# Reading a nanobody interface on a DUF5615 domain protein, one edit at a time

## The target and the starting design

The target is a DUF5615 domain-containing protein from Haliscomenobacteraceae, and the binder is a nanobody, a single antibody domain of 113 residues. Both the complexes and the verdicts on them come from computation; nothing here was measured at the bench.

Target sequence: MSDIQFYLDEHIPKAVAKGLKQRGIEVFTCVELNSLGFSDVQHLTLAQQNMWVMVTQDNDFLILHAQGFQHTGIVFVTRPLNIGEFIHGLLLVHEILSNEEMIGHVEFL

Starting nanobody: QVQLQESGGGLVQAGGSLRLSCAASGNISSATFWGWYRQAPGKEREFVAAIFRNIIPVYADSVKGRFTISRDNAKNTVYLQMNSLKPEDTAVYYCASHNAQYWGQGTQVTVSS

Structure prediction before any mutation:
């Protein structure tokens, strides 16, 4: 049983990453990893290699999932969220689901 | 247990339109994915369009702006409206759900030049 580690899309506000880290959750950002120029495939490959759950608003990740890309979890944000909604939604995902349960799974906020 | 049944295929001239239907039997409400793939002779099956979570339509680049996916929950049916058809759209079209766990038998679409 392993706790979820999140990998955040570049468009997710950095305050979300900060809020999650303050609550003891492992979170990685594109700025921290110098991955800002990565294609969608490169982002998912990086996440898969590290067993991270990708957090994104970009429909292209849903297309990759539908095309059969083997990934270690996607949280897809369906509508604009304020910082508090974002943090609380991801906290709930982290509390309810394990890293193992997220493999190949798409969860929606 | 879900069964999927496609209909609406046929022969159409280039620039024409067709509407495909996929009716589900069984409980499809838990599906995060319901959509369409296609396979031309001698080619790999490719993604066309899907509805995620009953509300998020996604499309392959090759069909964006020409195809529209929709769902009728009362009829437990998903539709693919195909406009401005090209000969390159000729294929067997398959309905799929549950991360492509369930598949229909396919319906032939032939677009003549």
């Amino acid at each position: 049983m392993s706790d979820i580690q999140f990998y955040l899309d570049e468009h997710i506000p950095k305050a979300v990453a900060k809020g999650l880290k303050q609550r003891g959750i492992e979170v990685f950002t594109c700025v921290e990893l110098n991955s800002l120029g990565f294609s969608d495939v490169q982002h998912l490959t990086l996440a898969q290699q590290n067993m991270w759950v990708m957090v994104t608003q970009d429909n292209d990740f849903l297309i990759l999932h539908a095309q059969g890309f083997q990934h270690t979890g996607i949280v897809f944000v369906t509508r604009p969220l304020n910082i508090g909604e974002f943090i609380h939604g991801l906290l709930l995902v982290h509390e309810i689901l394990s890293n193992e349960e997220m493999i190949g799974h798409v969860e929606f906020l | 247990q879900v069964q999927l049944q496609e209909s609406g295929g046929g022969l159409v001239q280039a620039g024409g339109s067709l509407r495909l239907s996929c009716a589900a039997s069984g409980n499809i409400s838990s599906a995060t994915f319901w959509g369409w793939y296609r396979q031309a002779p001698g080619k790999e099956r490719e993604f066309v369009a899907a509805i995620f979570r009953n509300i998020i339509p996604v499309y392959a680049d090759s069909v964006k702006g020409r195809f529209t996916i929709s769902r009728d929950n009362a009829k437990n049916t998903v539709y693919l409206q195909m406009n401005s058809l090209k000969p390159e759209d000729t294929a067997v079209y398959y309905c799929a759900s549950h991360n492509a766990q369930y598949w229909g038998q396919g319906t032939q679409v032939t677009v003549s030049s």

Residues are numbered straight along each chain, not by an antibody scheme. A nanobody usually binds through three loops, CDR1, CDR2 and CDR3, held up by a framework.

In the starting model, the nanobody sat on a largely greasy patch of the target. Helical residues N59, L62, I63, H65, A66 and Q67 formed one side; strand residues F76 and F108 and loop residue T78 formed the other. CDR2 covered much of this ground. Its F52 rested on target L62, H65 and F108, its R53 lay against F108, its I56 met F76, T78 and F108, and its V58 touched N59, L62 and I63. From CDR1, T32 reached F108 and F33 reached A66. Framework residue F47 leaned on I63 and A66, while the side chain of Y37 hydrogen-bonded to the backbone of A66. In CDR3, N99 hydrogen-bonded to target H65.

## CDR1 and CDR2 against the strands

Round 1 combined T32→Y in CDR1, I56→D in CDR2 and Q101→R in CDR3. The set is computed to be neutral, so the running best stayed the starting design. T32 had touched only F108; Y32 spread over L62, F76, T78 and F108. D56 lost the steady contacts of I56, and R101 picked up H105. Perhaps the tyrosine's larger aromatic surface offset the lost isoleucine, but the whole pose had shifted, so the comparison is loose.

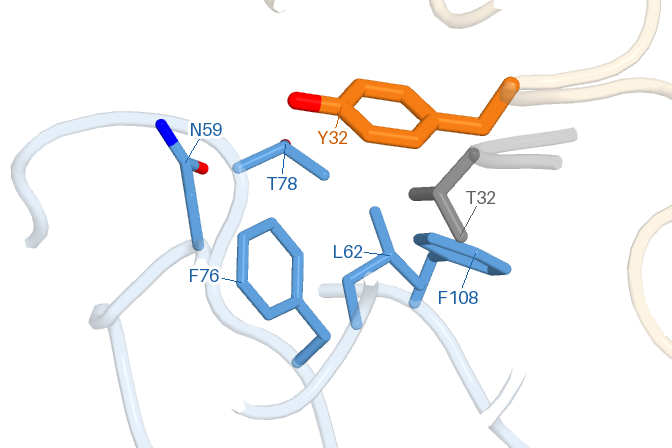
Close-up of T32→Y near target residues N59, L62, F76, T78 and F108, with the old binder laid onto the new pose; the old side chain is gray, the new one orange and the target blue. Each close-up shows one of several predicted models, with close polar atoms joined by dashes; the text counts only contacts that most of the models share.

Round 2 tried T32→I, I56→L and N99→S on the starting design. Together they are computed to be strongly unfavorable, and none was kept. The original residues had touched F108 (T32), the F76, T78 and F108 cluster (I56) and H65 (N99, by hydrogen bond). The model gave no trustworthy placement for the variant, so its new contacts can't be read. Serine is shorter than asparagine and may not have reached H65, though the three edits were not separated.

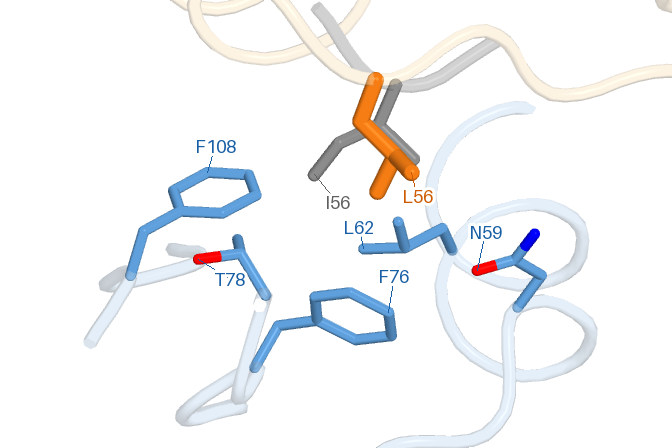
Close-up of I56→L near target residues N59, L62, F76, T78 and F108.

Round 3 paired F33→M in CDR1 with R53→I in CDR2. This pair is computed to be strongly favorable, and both edits entered the running best. M33 made only a light contact with A66, less than F33 had, while I53 lay against F108 just as R53 had. The contact list therefore doesn't account for so large a gain. One inference is that an uncharged, greasy side chain suits the ring of F108 better than a charged arginine, but the pair was tested only as a pair.

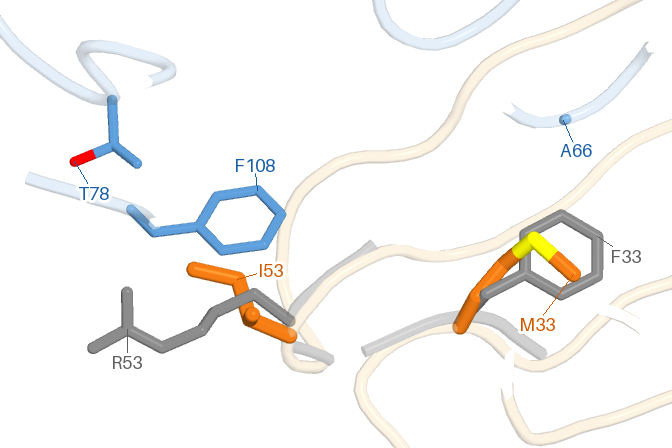
Close-up of R53→I and F33→M near target residues A66, T78 and F108.

## The core and rim of CDR2

Round 4 changed three CDR2 positions: F52→V, I56→R and Y59→E. The result is computed to be strongly unfavorable, and the running best was unchanged. F52 had spanned L62, H65 and F108, I56 had sat among F76, T78 and F108, and Y59 had only grazed I63. No dependable pose emerged for the variant. Two of the edits would put charge beside greasy target residues, a likely part of the problem.

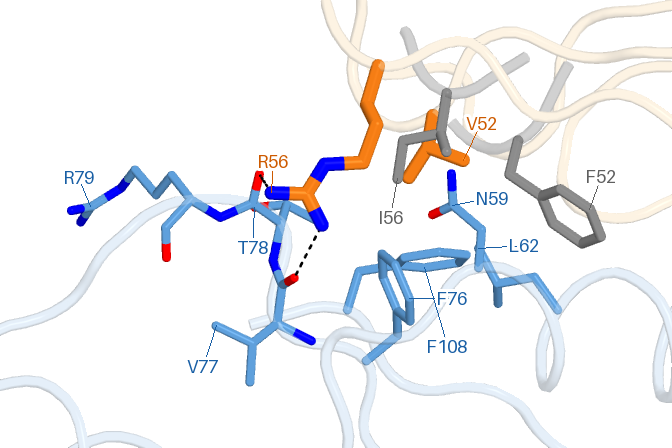
Close-up of I56→R and F52→V near target residues N59, L62, F76, V77, T78, R79 and F108.

Round 5 brought I53→R, I56→D and P57→T. The trio is computed to be strongly unfavorable and was dropped. I53 had covered F108, I56 had filled the space by F76, T78 and F108, and P57 had brushed N59. Again the model could not place the variant reliably. Its two new charges probably sat poorly with the aromatic rings there.

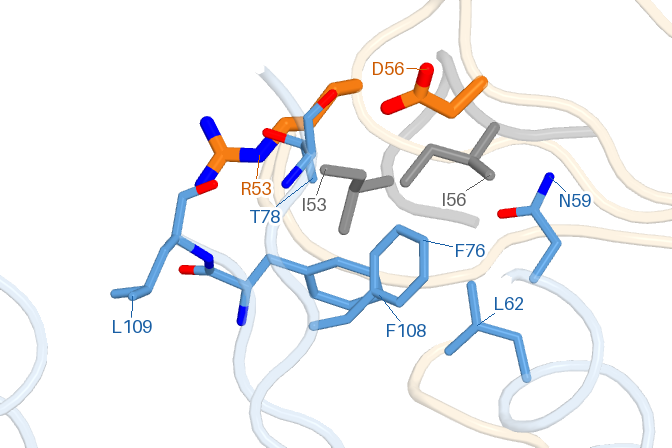
Close-up of I56→D and I53→R near target residues N59, L62, F76, T78, F108 and L109.

Round 6 kept I53→R and P57→T but used I56→S in place of the aspartate. It too is computed to be strongly unfavorable, leaving the running best as it was. This time the contacts were readable. R53 still lay on F108, and T57 still skimmed N59, but S56 gave only glancing contact with L62 and F76. Neighboring N54 gained a hydrogen bond to T78 and contacts with T78 and F108, while F47 lost I63 and V58 lost L62. Small, polar serine probably could not replace the greasy bulk of isoleucine, and N54's new contacts did not make up the difference.

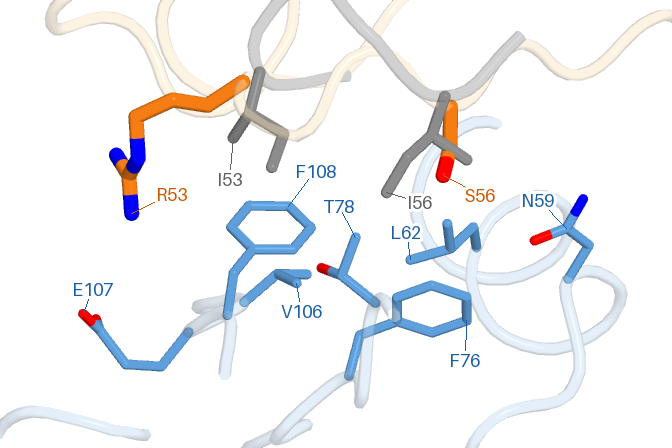
Close-up of I56→S and I53→R near target residues N59, L62, F76, T78, V106, E107 and F108.

Round 7 joined W34→Y in CDR1 to I56→D. The pair is computed to be strongly unfavorable, so neither edit was carried forward. W34 had no steady contact with the target, whereas I56 held F76, T78 and F108. With no reliable pose for the variant, the likelier culprit by chemistry is the charge at position 56, but this round alone could not clear W34→Y.

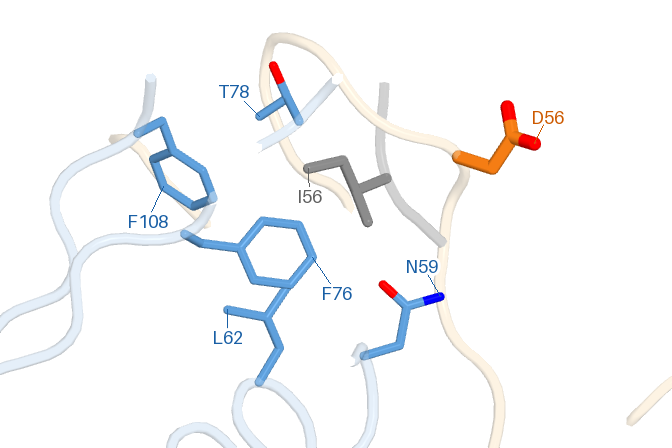
Close-up of I56→D near target residues N59, L62, F76, T78 and F108.

Round 8 rearranged bulk across CDR2 with F52→V, I53→W and V58→W. That is computed to be strongly unfavorable, and the running best stood. F52 had covered L62, H65 and F108, I53 had met F108, and V58 had fitted against N59, L62 and I63. All three edits were greasy, so greasiness alone was evidently not enough. A mismatch in size is a reasonable guess, though the variant's pose was too uncertain to show it.

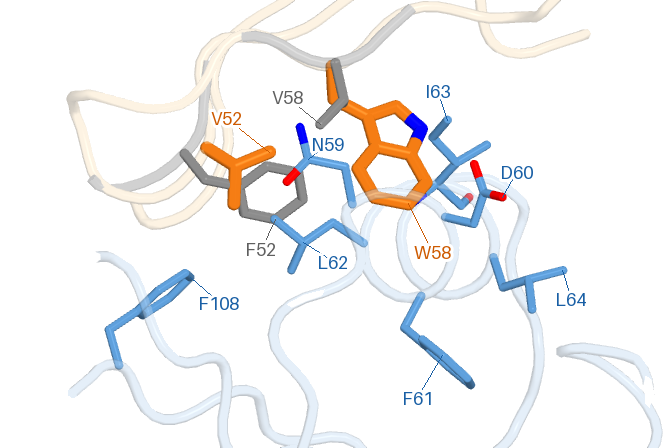
Close-up of V58→W and F52→V near target residues N59, D60, F61, L62, I63, L64 and F108, with the variant laid onto the earlier design's pose.

Round 9 tested F52→M, I56→N and Y59→W. The combination is computed to be strongly unfavorable and was set aside. The contacts at stake were those of F52 with L62, H65 and F108, those of I56 with F76, T78 and F108, and the faint touch of Y59 on I63. No confident arrangement was modeled. Polar asparagine is an uneasy replacement for isoleucine among greasy neighbors, which may have contributed.

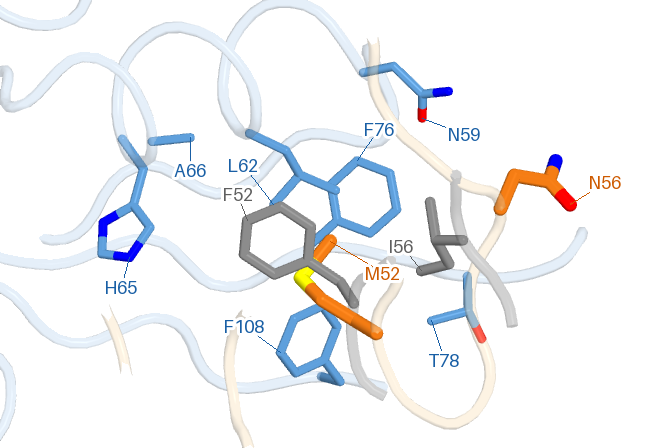
Close-up of F52→M and I56→N near target residues N59, L62, H65, A66, F76, T78 and F108, with the variant laid onto the earlier design's pose.

## The tip of CDR3

Round 10 moved mostly into CDR3, with H98→D and A100→L alongside P57→T in CDR2. The set is computed to be favorable, and all three edits joined the running best. T57 grazed N59 as P57 had, and position 98 had no steady target contact before or after. L100, however, made light contact with A66, Q67 and G68, where A100 had none. Leucine's extra greasy reach may have helped, but the three edits were not tested apart.

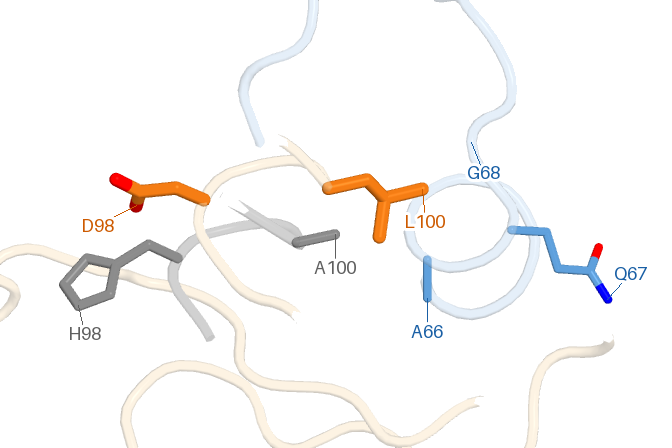
Close-up of A100→L and H98→D near target residues A66, Q67 and G68.

Round 11 tried F52→L, T57→R and L100→F. This mix is computed to be strongly unfavorable, and the running best was kept. F52 had its broad contact with L62, H65 and F108, T57 its slight one with N59, and L100 its light touch on A66, Q67 and G68. The variant had no dependable pose. Leucine lacks phenylalanine's aromatic ring, a plausible loss at position 52, but the other two edits may share the blame.

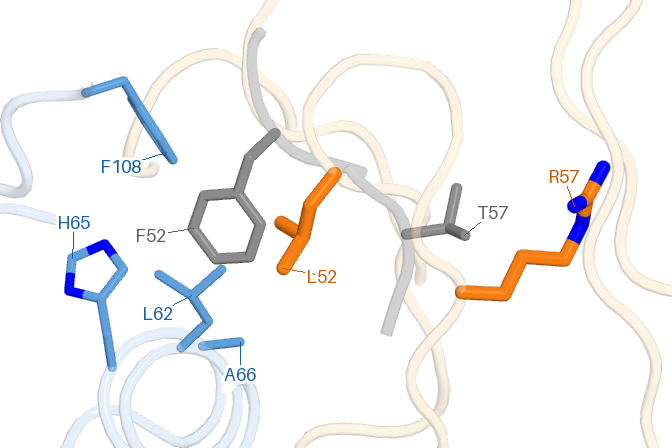
Close-up of F52→L and T57→R near target residues L62, H65, A66 and F108.

## CDR2 over F108 and F76

Round 12 returned to I53→R with I56→D, now without any change at 57. The pair is computed to be strongly unfavorable and was not adopted. R53 only skimmed F108, where I53 had rested firmly. D56 traded solid contact with F76, T78 and F108 for faint touches on N59, L62 and F76. Charged side chains probably gain little from such greasy surroundings.

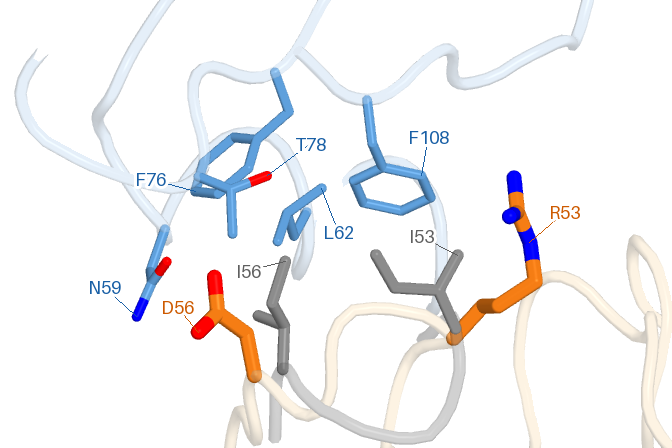
Close-up of I56→D and I53→R near target residues N59, L62, F76, T78 and F108.

Round 13 stayed greasy with I53→V, I56→F and Y59→V. Even so, it is computed to be strongly unfavorable, and the running best did not change. V53 lost its steady hold on F108. F56 met N59, L62 and F76 but gave up T78 and F108, while V59 grazed I63 much as Y59 had. Valine is smaller than isoleucine, which may explain the gap at F108.

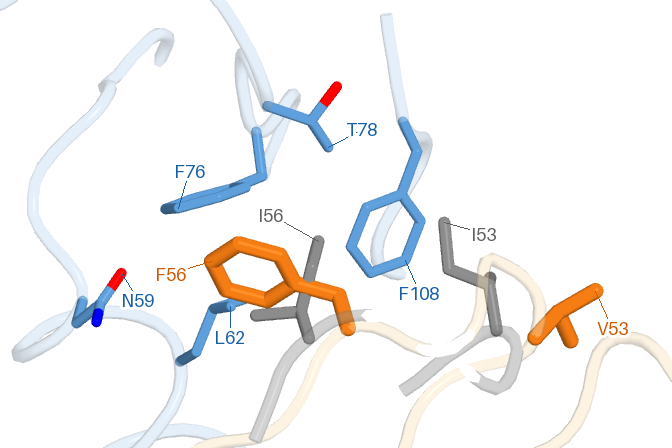
Close-up of I56→F and I53→V near target residues N59, L62, F76, T78 and F108.

Round 14 combined F52→M with L100→N in CDR3. It is computed to be strongly unfavorable, so both edits were left behind. M52 kept L62 and F108 but lost H65, and N100 kept only a faint touch on A66, losing Q67 and G68. Trading an aromatic ring for a flexible chain at 52, and a greasy residue for a polar one at 100, could each have cost something.

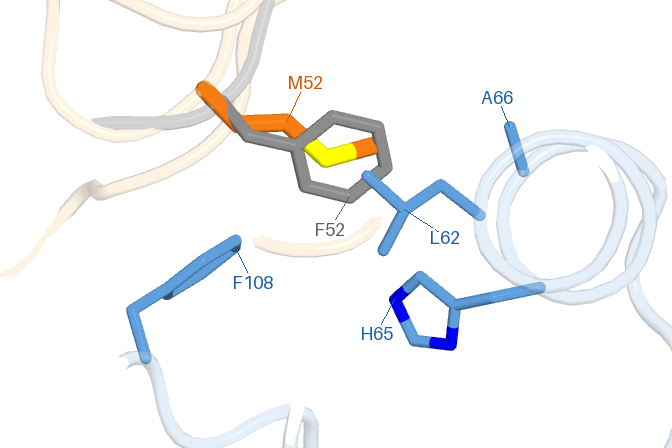
Close-up of F52→M near target residues L62, H65, A66 and F108.

## The CDR1 loop and its CDR2 neighbors

Round 15 placed A31→I and W34→Y in CDR1. The pair is computed to be favorable, and both edits were carried forward. Neither position had steady target contact before or after, and the hydrogen bond from N99 to H65 disappeared. The contacts thus do not explain the gain. The round does show that W34→Y can sit in an improved design, at least beside A31→I.

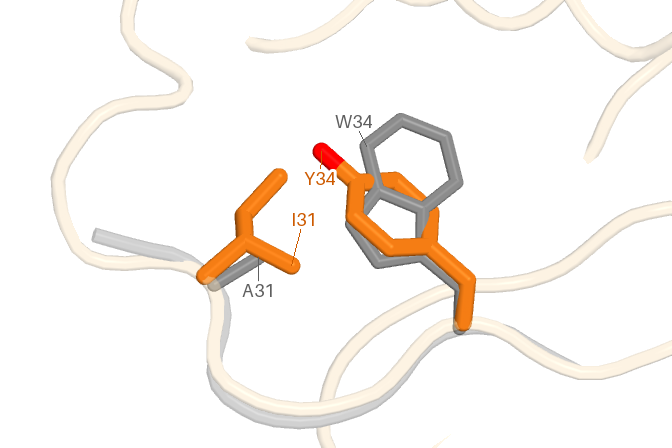
Close-up of A31→I and W34→Y, with no target residue close enough to be drawn.

Round 16 tested I28→T and T32→H in CDR1 with I56→Y in CDR2. The trio is computed to be unfavorable, and the running best remained. Positions 28 and 32 lacked steady target contact in both models; T32 no longer held F108 as it had at the start. Y56 kept F76, T78 and F108 and added N59, with a hydrogen bond, and L62. More contact did not bring a better prediction, and the contact list offers no reason.

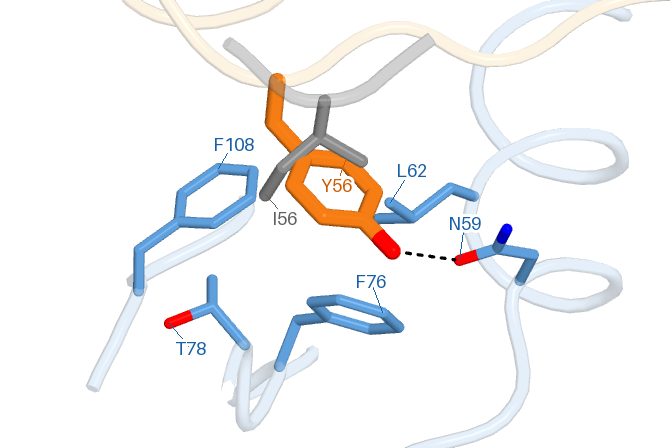
Close-up of I56→Y near target residues N59, L62, F76, T78 and F108.

Round 17 repeated I28→T and I56→Y, leaving T32 alone. The pair is still computed to be unfavorable, and neither edit was kept. T28 again had no steady contact, and Y56 again hydrogen-bonded to N59 and met L62, F76 and T78, but this time it lost F108. So T32→H was not needed for the setback. Tyrosine's polar, bulkier ring may suit this spot less well than isoleucine, though I28→T was present both times.

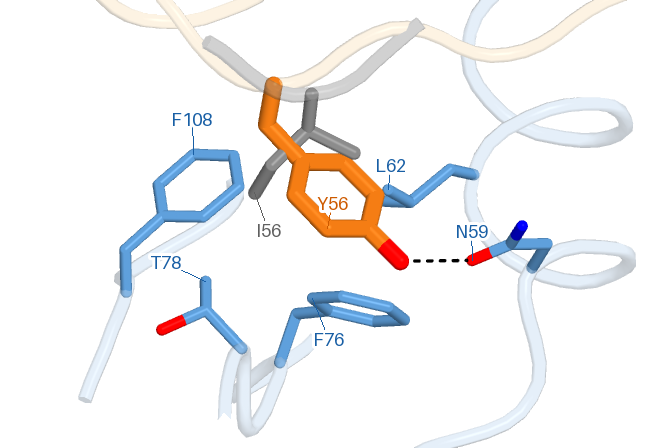
Close-up of I56→Y near target residues N59, L62, F76, T78 and F108.

Round 18 set I53→V beside Y59→R, both in CDR2. The pair is computed to be unfavorable, and the running best held. V53 still touched F108, and R59 grazed I63 as Y59 had, so the contacts barely changed. Valine's smaller greasy surface may cover F108 less well, but arginine at 59 could equally be responsible.

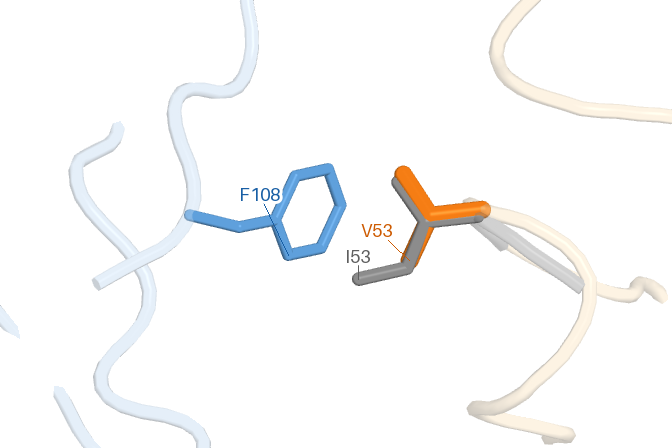
Close-up of I53→V near target residue F108.

## The complete interface

The overall best was the design from round 15. It carries A31→I, F33→M, W34→Y, R53→I, P57→T, H98→D and A100→L, and is computed to be strongly favorable relative to the start.

Final nanobody: QVQLQESGGGLVQAGGSLRLSCAASGNISSITMYGWYRQAPGKEREFVAAIFINIITVYADSVKGRFTISRDNAKNTVYLQMNSLKPEDTAVYYCASDNLQYWGQGTQVTVSS

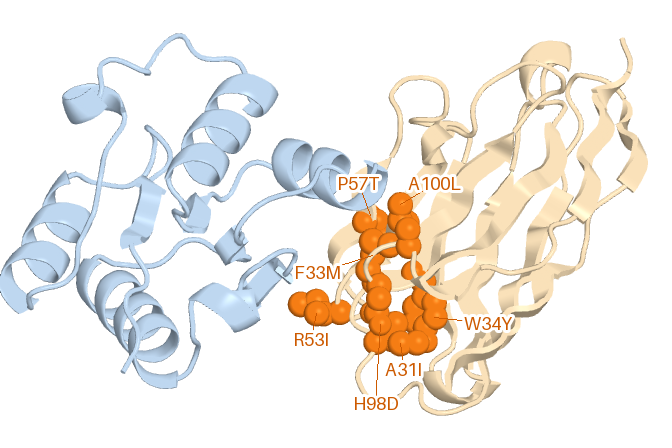
The whole final complex, with the target in pale blue, the binder in pale orange and the side chains that differ from the start as orange spheres.

## What this target wants from a binder

The predictions favor a greasy, well-fitted CDR2 above all. At position 52 they favor phenylalanine, which covers target L62, H65 and F108; every set that replaced it with valine, leucine or methionine fared much worse, though always with other edits present. At 53, isoleucine against F108 looks best. Arginine, tryptophan and valine all appeared in losing sets, so both charge and poor size are worth avoiding.

At 56, isoleucine fits among F76, T78 and F108. No replacement there improved the prediction, whether charged, polar, aromatic or simply leucine, and extra contacts did not rescue tyrosine. At 58, valine against N59, L62 and I63 is the safe choice, though only tryptophan was tried instead, in company.

Around the helix, the final model keeps framework F47 on I63, A66 and Q67, M33 on A66, and Y37 both against A66 and hydrogen-bonded to its backbone. F47 and Y37 were never varied, so their value is inferred from contact alone. Leucine at 100 is favored over the asparagine and phenylalanine tried there, again only in combination. The N99 hydrogen bond to H65 seems dispensable, since the best design lacks it.

Finally, residues away from the target can matter: A31→I and W34→Y came with a predicted gain while touching nothing. Contacts are a guide to this interface, not a full account of it.